# Meeting a Hydrophobic Patch Among Acids: A Nanobody Against Protein gp9

Some binding sites ask for two kinds of chemistry at once. Here, loops of the target present greasy side chains close to acidic ones. A binder must cover the first with nonpolar surface and answer the second with positive charge or hydrogen bonds, without letting either task spoil the other.

The target is protein gp9 from Lysinibacillus, and the chain shown may be only one of its domains. The binder is a nanobody, a single antibody domain that makes contact largely through three loops, the CDRs. Every structure and outcome described below is a model's prediction, not a laboratory result, and whether any of these designs really binds is unknown.

Target sequence: MVKPIPLHLLIHTVVYHEYDPNSPFQDFYKAPVSIEFVRMEPSNKLITNSNGESVTSKATLFVDATFSNPIPSFIEKSKIVFEGKEYYVHVIDTLYTMINTPHHWELIL

Starting binder sequence: QVQLVESGGGLVQAGDSLRLSCAASGRTSSIYAMGWFRQAPGKERERVASIKVYDDSTDYADSVKGRFTISRDNAKRTLYLQMNTLKPEDTAVYYCAAKTPSGETYWGQGTQVTVSS

A model of the two together, with the target as the first chain:
Amino acid sequence: MVKPIPLHLLIHTVVYHEYDPNSPFQDFYKAPVSIEFVRMEPSNKLITNSNGESVTSKATLFVDATFSNPIPSFIEKSKIVFEGKEYYVHVIDTLYTMINTPHHWELIL
Amino acid sequence: QVQLVESGGGLVQAGDSLRLSCAASGRTSSIYAMGWFRQAPGKERERVASIKVYDDSTDYADSVKGRFTISRDNAKRTLYLQMNTLKPEDTAVYYCAAKTPSGETYWGQGTQVTVSS
């Protein structure tokens, strides 16, 4: 049995704006969603995104399948707002339990 | 789920004003943004103006800034477009649109605006 991320580490709330490139309104994002019980950790890592491009990560957002709420379907290029700062999702890593259900997500911002 | 009906179109002279209305019905509590779009013959549909429902923030195409004003009356569930100083290039079918939080977009059937010189 794989245990969830301990709740005492999930102390943050972020606002998630899903990327909407086909919006006729040209606002490029859907309505904001506040996600509670998440963890933002600062980062400064060079990563490779899904297009093969190298990017420097500013933070990693941890979203737990058990405790974080709500959990949207995460999409690259979406916007995360935390403490008045804007971040953009470069990579989405889904980490699974032993039975192929999501355990948590790591969003590389 | 959301029905949109435009009205107020017609034939006018350059320099005239015209006010379009869009009545929204159905599950209107799910509307996140509303807007006006237009399509001239042989051209792609373009955004004219939009308004976010929760804070009434607005955005306008450059070609209409200063001439057109989008507004809404929440009590009547009605969206408006006040079009001043009309030009022949404003001739188009004007569409009302509503966007849900999930990004789904509903469209009206359109109202014709024709501006003669």

Residues are numbered sequentially along each chain, not by an antibody scheme. On the target, Pro24 and Phe25 form the hydrophobic part of the site, Asp20 and Asp27 supply negative charge, and Lys30, Ala31 and Pro32 extend the surface. In the starting model, the binder's Ala33, Ser50, Ala97 and framework residues Phe37 and Arg47 all touch target Phe25. Binder Lys52 pairs with Asp27, while Lys99 pairs with both Asp20 and Asp27. This starting design is the first running best.

## 1. Y32Q

Y32Q replaces Tyr32, in CDR1 of the binder, with glutamine. The mutant is predicted to bind the target less tightly than the running best, which stays unchanged. Tyr32 rests against target Ala31 and Pro32. The model cannot place Gln32 reliably, so its contacts are unknown. A plausible reason for the loss is that glutamine has no aromatic ring to cover these nonpolar residues.

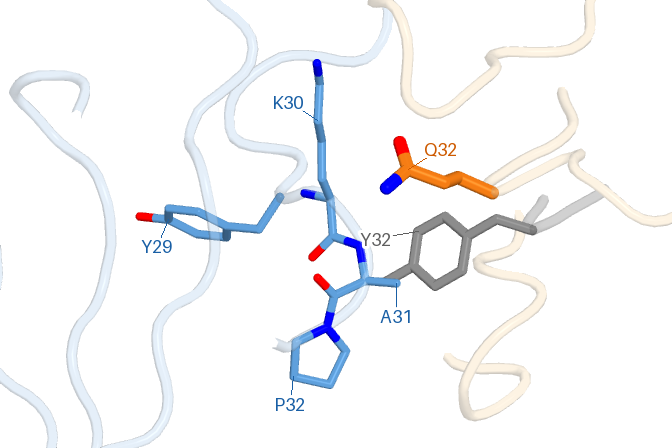
Y32Q beside target residues Tyr29, Lys30, Ala31 and Pro32, with the old side chain in gray, the new one in orange and the target's residues in blue. Dashes in these pictures mark polar contacts in a single prediction; the text follows the consensus of the predictions, so the two can differ.

## 2. P101N

P101N puts asparagine in place of Pro101 in CDR3. The predicted interface of this mutant is likely better than that of the running best, and P101N is carried forward. Pro101 joins target Ala31 backbone to backbone. Asn101 instead uses its backbone to bond with Lys30 and its side chain to bond with the backbone of Ala31. Elsewhere, Tyr32 gains a hydrogen bond to Asp20 and Tyr54 gains packing on His17 and Ala31, while Lys99 loses its links to Ser23 and Asp27. The polar side chain probably helps by adding a hydrogen bond that proline's cannot make.

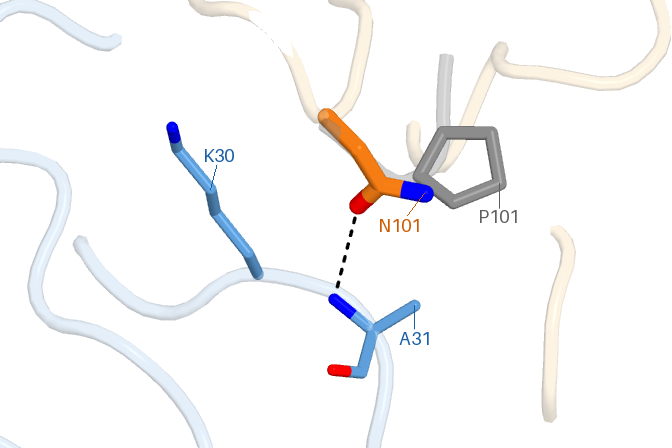
P101N beside target residues Lys30 and Ala31.

## 3. K52R

K52R exchanges Lys52, in CDR2, for arginine. The binder with K52R is predicted to underperform the running best, so Lys52 remains. Lysine both packs against target Asp27 and forms a salt bridge with it; Arg52 keeps the salt bridge but not the packing. Since both side chains are positively charged, charge alone does not explain the drop. The lost packing may contribute.

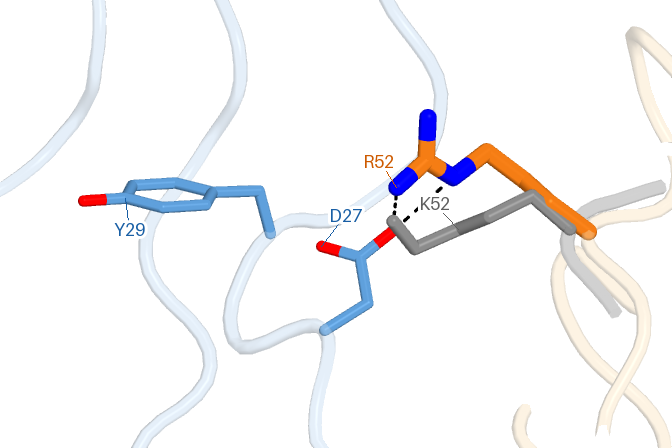
K52R beside target residues Asp27 and Tyr29.

## 4. Y32L

Y32L changes Tyr32 of CDR1 to leucine. The mutant is expected to bind far less tightly than the running best, and it is set aside. In the current model, Tyr32 hydrogen-bonds to target Asp20 and packs on Tyr29 and Lys30. No trustworthy position emerges for Leu32. Leucine is nonpolar but lacks both the ring and the hydroxyl, which likely leaves this mixed surface poorly served.

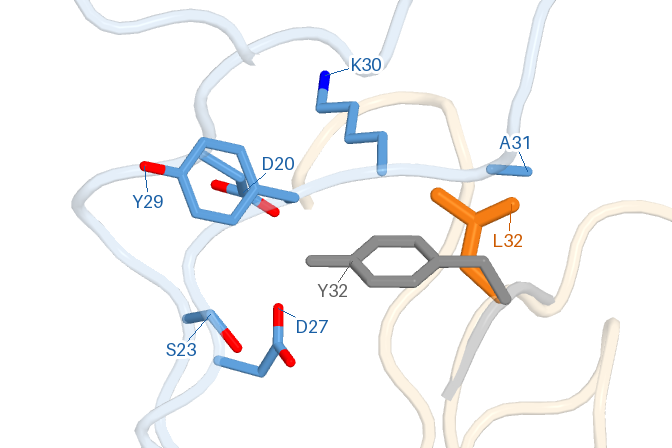
Y32L laid onto the earlier design's pose, with target residues Asp20, Ser23, Asp27, Tyr29, Lys30 and Ala31.

## 5. S102H

S102H substitutes histidine for Ser102 in CDR3. Its predicted interface is likely equal in quality to that of the running best, and Ser102 is kept. The serine only grazes target Lys30, and His102 settles into no lasting contact with the target. With so little at stake here before or after, a near-neutral result is unsurprising.

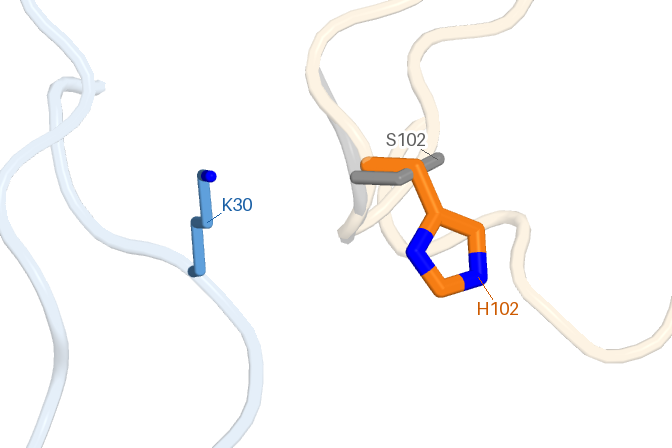
S102H beside target residue Lys30.

## 6. Y32D

Y32D turns Tyr32 of CDR1 into aspartate. The binder with Y32D is predicted to underperform the running best by a wide margin, so Tyr32 stays. The tyrosine's hydrogen bond to target Asp20 and its packing on Tyr29 and Lys30 are what the mutation puts at risk; the pose of Asp32 itself is too uncertain to read. A likely problem is the new negative charge near Asp20, together with the loss of the ring.

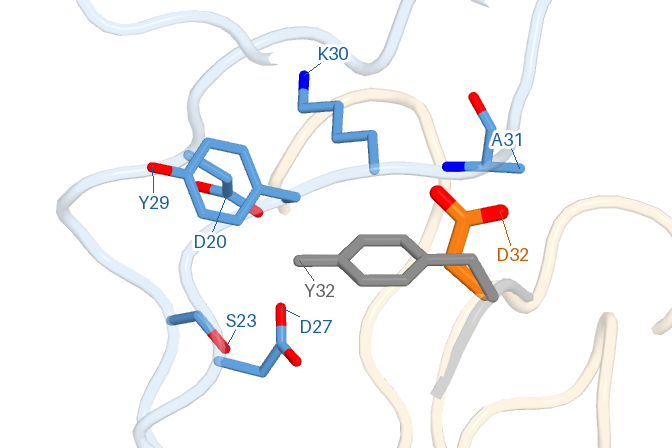
Y32D laid onto the earlier design's pose, with target residues Asp20, Ser23, Asp27, Tyr29, Lys30 and Ala31.

## 7. A33W

A33W places tryptophan at Ala33, also in CDR1. The mutant is predicted to bind the target far less tightly than the running best, and alanine is retained. Ala33 packs against target Phe25. The model gives no dependable placement for Trp33, so a clash cannot be confirmed. Still, the large increase in size is the likeliest difficulty at a position where a very small side chain already makes contact.

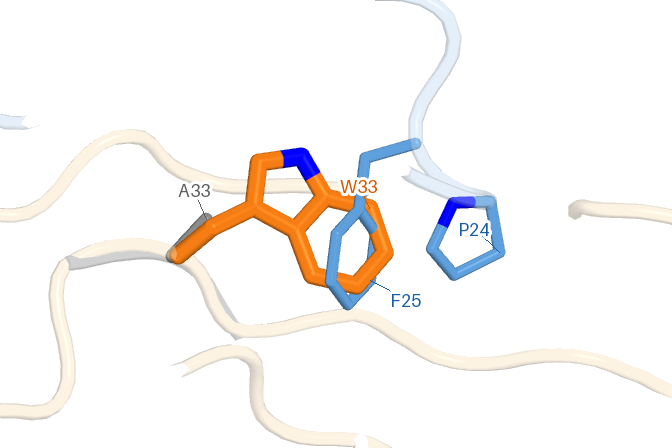
A33W laid onto the earlier design's pose, with target residues Pro24 and Phe25.

## 8. Y32F + K52R + V53L + K99R

This mutant combines Y32F in CDR1, K52R and V53L in CDR2, and K99R in CDR3. Its predicted interface is likely better than that of the running best, and all four mutations are carried forward. Phe32 packs on target Lys30 but gives up tyrosine's hydrogen bond to Asp20. Arg52 packs on Asp27 without the salt bridge that lysine made. Residue 53 has no steady target contact either way, and Arg99 retains lysine's salt bridge with Asp20 and packing on Ser23 and Phe25. These contacts do not explain the gain, and no single mutation can claim it.

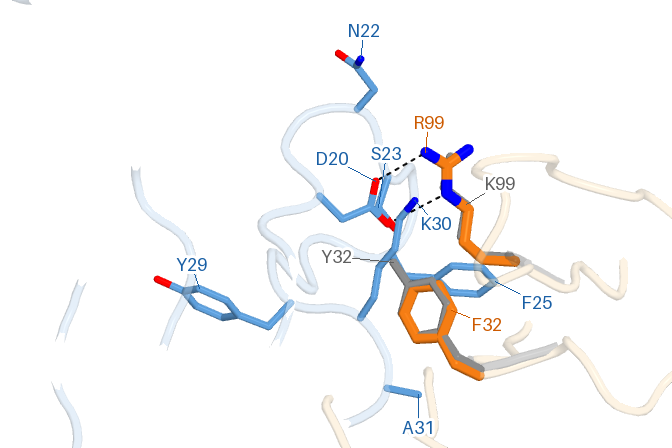
K99R and Y32F beside target residues Asp20, Asn22, Ser23, Phe25, Tyr29, Lys30 and Ala31.

## 9. R99G

R99G reduces Arg99 of CDR3 to glycine. The binder with R99G is predicted to fall far short of the running best, so the arginine stays. Arg99 forms a salt bridge with target Asp20 and packs on Ser23 and Phe25. The mutant's local pose is unreliable, but glycine has no side chain with which to do either job. Losing the positive charge opposite Asp20 is a likely part of the cost.

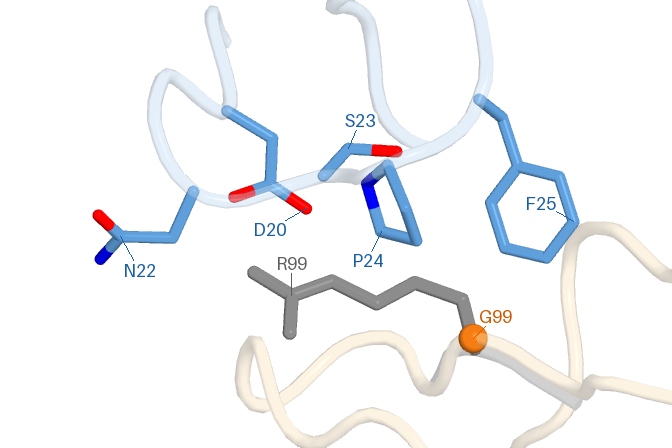
R99G beside target residues Asp20, Asn22, Ser23, Pro24 and Phe25.

## 10. N101W

N101W introduces tryptophan at Asn101 in CDR3. The mutant is predicted to bind the target much less tightly than the running best and is not adopted. Asn101 bonds through its backbone to target Lys30 and through its side chain to the backbone of Ala31. Where Trp101 would lie is unclear. Its bulky, mostly nonpolar side chain is probably a poor substitute for a compact polar one.

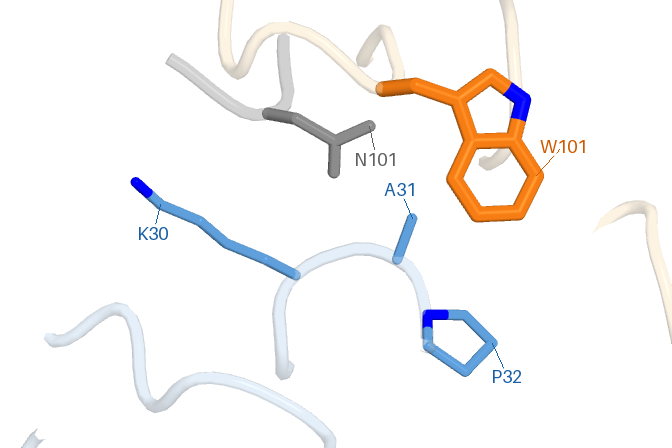
N101W beside target residues Lys30, Ala31 and Pro32.

## 11. A33I

A33I enlarges Ala33 of CDR1 to isoleucine. The predicted interface is likely better than that of the running best, and A33I is carried forward. Alanine touches target Phe25; Ile33 touches both Phe25 and Asp27. Arg52 also regains a salt bridge with Asp27. In exchange, Tyr54 loses a hydrogen bond to the backbone of Tyr29 and its packing on Lys30, and Asn101 loses its side-chain bond to the backbone of Ala31. The extra nonpolar surface against Phe25 plausibly outweighs these losses.

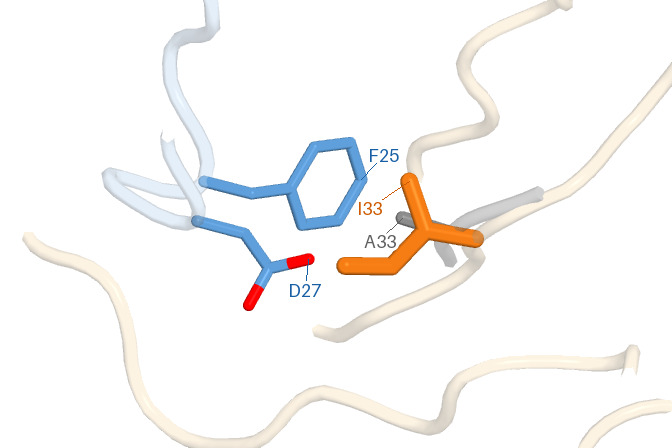
A33I beside target residues Phe25 and Asp27.

## 12. F32L + R52Y + N101R + G103E

Four mutations arrive together: F32L in CDR1, R52Y in CDR2, and N101R and G103E in CDR3. The combined mutant is predicted to underperform the running best by a large margin, and none is kept. Phe32 packs on target Lys30 and Ala31, Arg52 packs on and pairs with Asp27, Asn101 bonds to Lys30 through its backbone, and Gly103 makes only marginal contact with Lys30. None of the replacements has a reliable pose. Removing the ring at 32 and the charge at 52 may both hurt, but the shares cannot be separated.

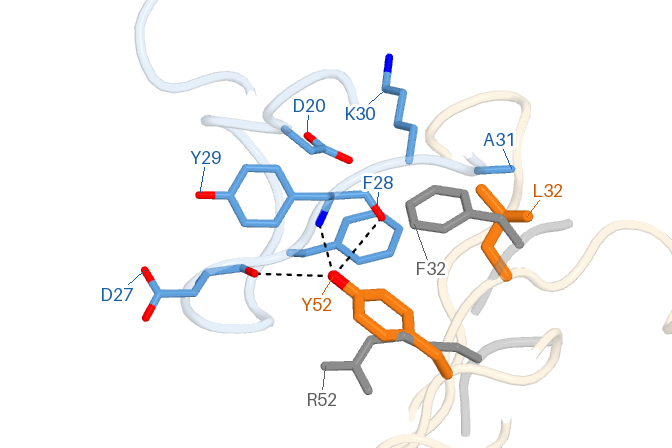
F32L and R52Y beside target residues Asp20, Asp27, Phe28, Tyr29, Lys30 and Ala31.

## 13. F32M + I33F + A97N + R99M

This mutant joins F32M and I33F in CDR1 with A97N and R99M in CDR3. It is predicted to bind the target far less tightly than the running best, which remains in place. The original residues cover much of the site: Phe32 meets target Lys30 and Ala31, Ile33 meets Phe25 and Asp27, Ala97 meets Phe25, and Arg99 pairs with Asp20 while packing on Ser23 and Phe25. The replacements cannot be placed with confidence. Uncharged methionine cannot restore the Asp20 salt bridge, a likely contributor among several.

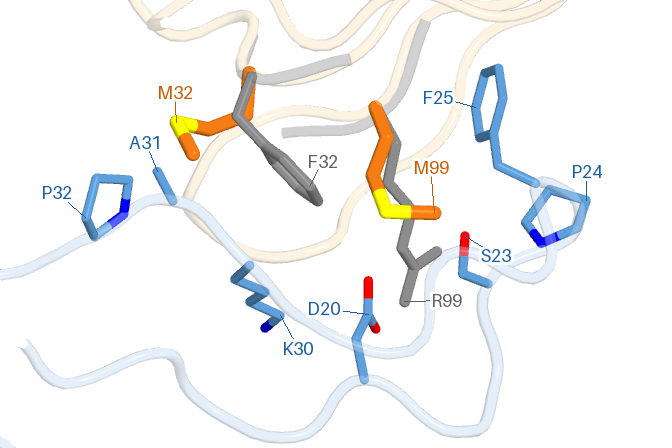
F32M and R99M laid onto the earlier design's pose, with target residues Asp20, Ser23, Pro24, Phe25, Lys30, Ala31 and Pro32.

## 14. T105Y

T105Y replaces Thr105, near the end of CDR3, with tyrosine. The mutant's predicted interface is likely far worse than that of the running best, and threonine stays. Thr105 packs on target Pro24. Tyr105 has no well-defined position in the model, so the old contact cannot be traced into the new one. The much larger side chain may simply not fit where threonine does.

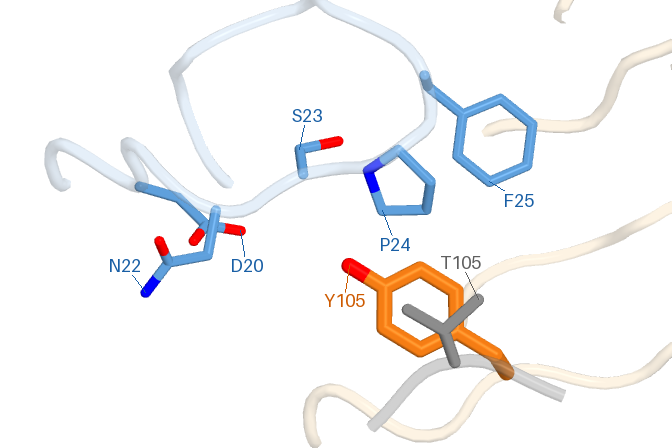
T105Y beside target residues Asp20, Asn22, Ser23, Pro24 and Phe25.

## 15. R52H

R52H changes Arg52 of CDR2 to histidine. The binder with R52H is predicted to match the running best, and arginine is retained. Arg52 packs on target Asp27 and forms a salt bridge with it. His52 keeps the packing and offers a hydrogen bond instead. That continued polar link to the acid probably accounts for the similar result.

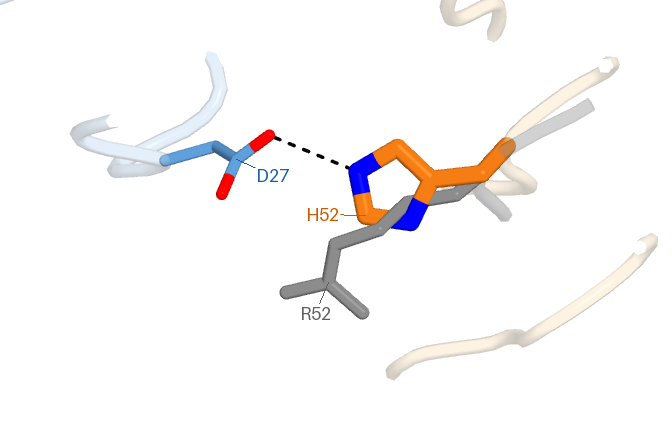
R52H beside target residue Asp27.

## 16. I33F + M34L + A98K + S102G

Here I33F and M34L in CDR1 accompany A98K and S102G in CDR3. The mutant is predicted to bind the target much less tightly than the running best, and all four mutations are dropped. Only Ile33 has substantial contacts to lose, with target Phe25 and Asp27; Met34 and Ala98 lightly brush Phe25, and Ser102 does the same to Lys30. The new side chains lack dependable poses. The bulkier ring at 33 is one possible cause, but the group does not isolate it.

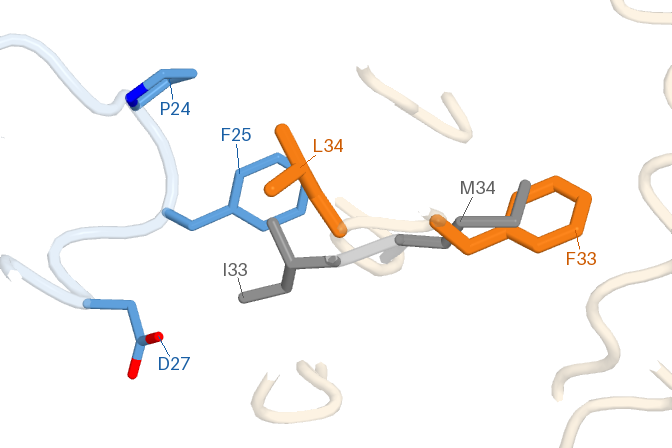
M34L and I33F laid onto the earlier design's pose, with target residues Pro24, Phe25 and Asp27.

## 17. G35R + S50F + R52K + Y54L

G35R, at the end of CDR1, is combined with S50F, R52K and Y54L in CDR2. The predicted interface is likely far worse than that of the running best, which is unchanged. Gly35 sits at the fringe of target Phe25, and Ser50 packs on that same residue. Arg52 packs on and pairs with Asp27, while Tyr54 covers Ala31 and Pro32. The mutant's poses are uncertain. Adding two large side chains around Phe25 could cause crowding, though the other mutations may share the blame.

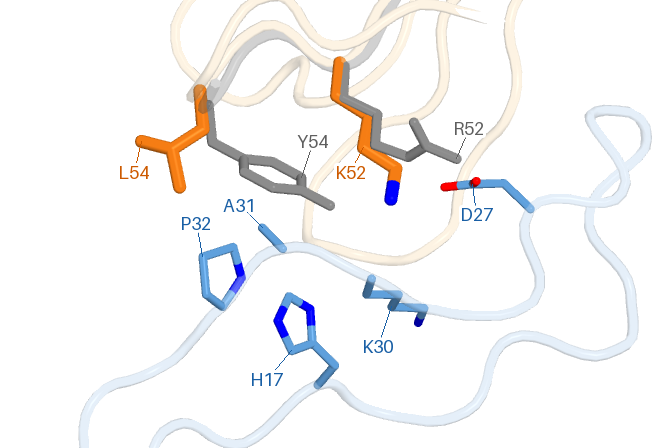
Y54L and R52K laid onto the earlier design's pose, with target residues His17, Asp27, Lys30, Ala31 and Pro32.

## 18. R99K

R99K returns residue 99 of CDR3 to lysine. The binder with R99K is predicted to underperform the running best by a wide margin, and Arg99 remains. Lys99 keeps the salt bridge with target Asp20 and the packing on Phe25, and even adds side-chain hydrogen bonds to Ser23 and to the backbone of Tyr29. Its own contacts therefore do not explain the result. Losses lie elsewhere: Ile33 leaves Asp27, Tyr54 leaves Ala31, and Asn101 trades its backbone bond to Lys30 for packing on Ala31.

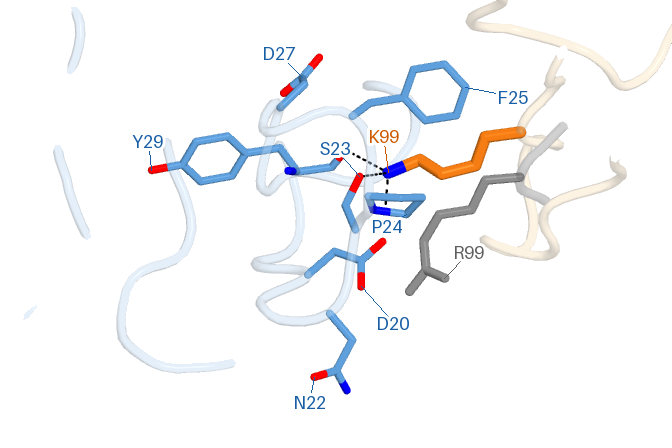
R99K beside target residues Asp20, Asn22, Ser23, Pro24, Phe25, Asp27 and Tyr29.

## 19. R52Y

R52Y substitutes tyrosine for Arg52 in CDR2. The mutant is predicted to bind the target less tightly than the running best, so the arginine is kept. Tyr52 still packs on target Asp27, and its side chain bonds to the backbone of Tyr29, but the salt bridge is gone. Ile33 also loses its contact with Asp27. Leaving that acid without a charged or hydrogen-bonding partner is the likely weakness.

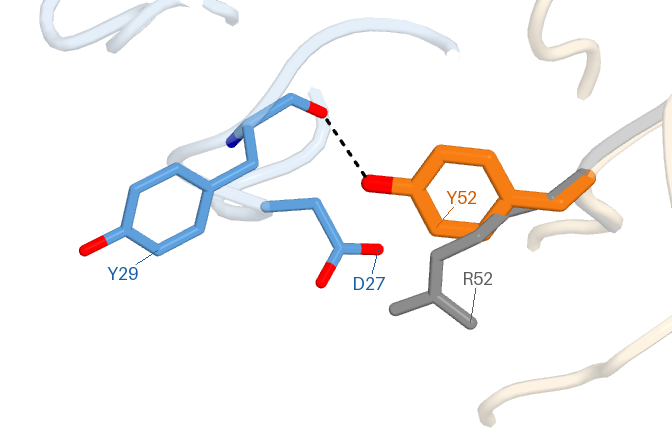
R52Y beside target residues Asp27 and Tyr29.

## The final design

The overall best design carries P101N, Y32F, K52R, V53L, K99R and A33I. It is predicted to bind far better than the starting design, though the model is only moderately confident in its interface.

Final binder sequence: QVQLVESGGGLVQAGDSLRLSCAASGRTSSIFIMGWFRQAPGKERERVASIRLYDDSTDYADSVKGRFTISRDNAKRTLYLQMNTLKPEDTAVYYCAARTNSGETYWGQGTQVTVSS

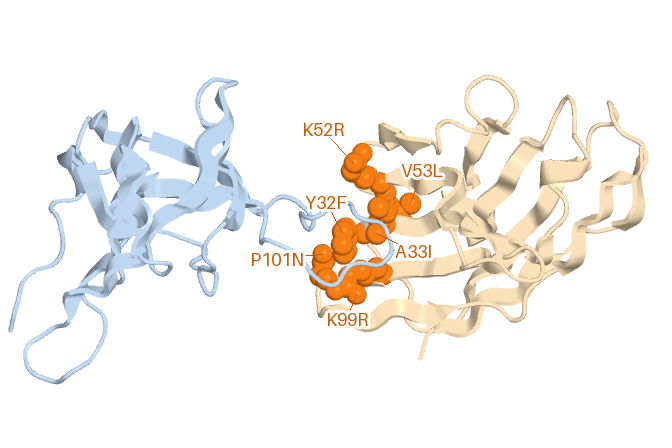
The whole final complex, with the target in pale blue, the binder in pale orange and the side chains that differ from the start shown as orange spheres.

## What this target wants from a binder

The predictions favor a nonpolar center with polar contacts around it. Target Phe25 is covered by small or medium side chains: Ser50, Ala97 and, above all, residue 33, where isoleucine improves on alanine. Tryptophan at 33 is predicted to be much weaker, and phenylalanine appears only in failing groups, so its own effect is unknown. Thr105 suits Pro24, where tyrosine does not.

At residue 32, favor an aromatic side chain. Glutamine, leucine and aspartate each do worse than tyrosine; phenylalanine is accepted, but only as part of a group.

The acids need partners. Arg99 answers Asp20, and replacing it with glycine or even lysine is predicted to be costly, so charge alone is not enough there. At residue 52, facing Asp27, arginine and histidine perform alike in the later design, while tyrosine is weaker. Context matters, because arginine was also weaker than lysine when first tried alone.

At 101, favor compact, polar asparagine over proline or tryptophan. Residue 102 tolerates histidine and seems to matter little. The chief things to avoid are bulk near Phe25 and Pro24, negative charge at residue 32, and the loss of a polar partner for either acid.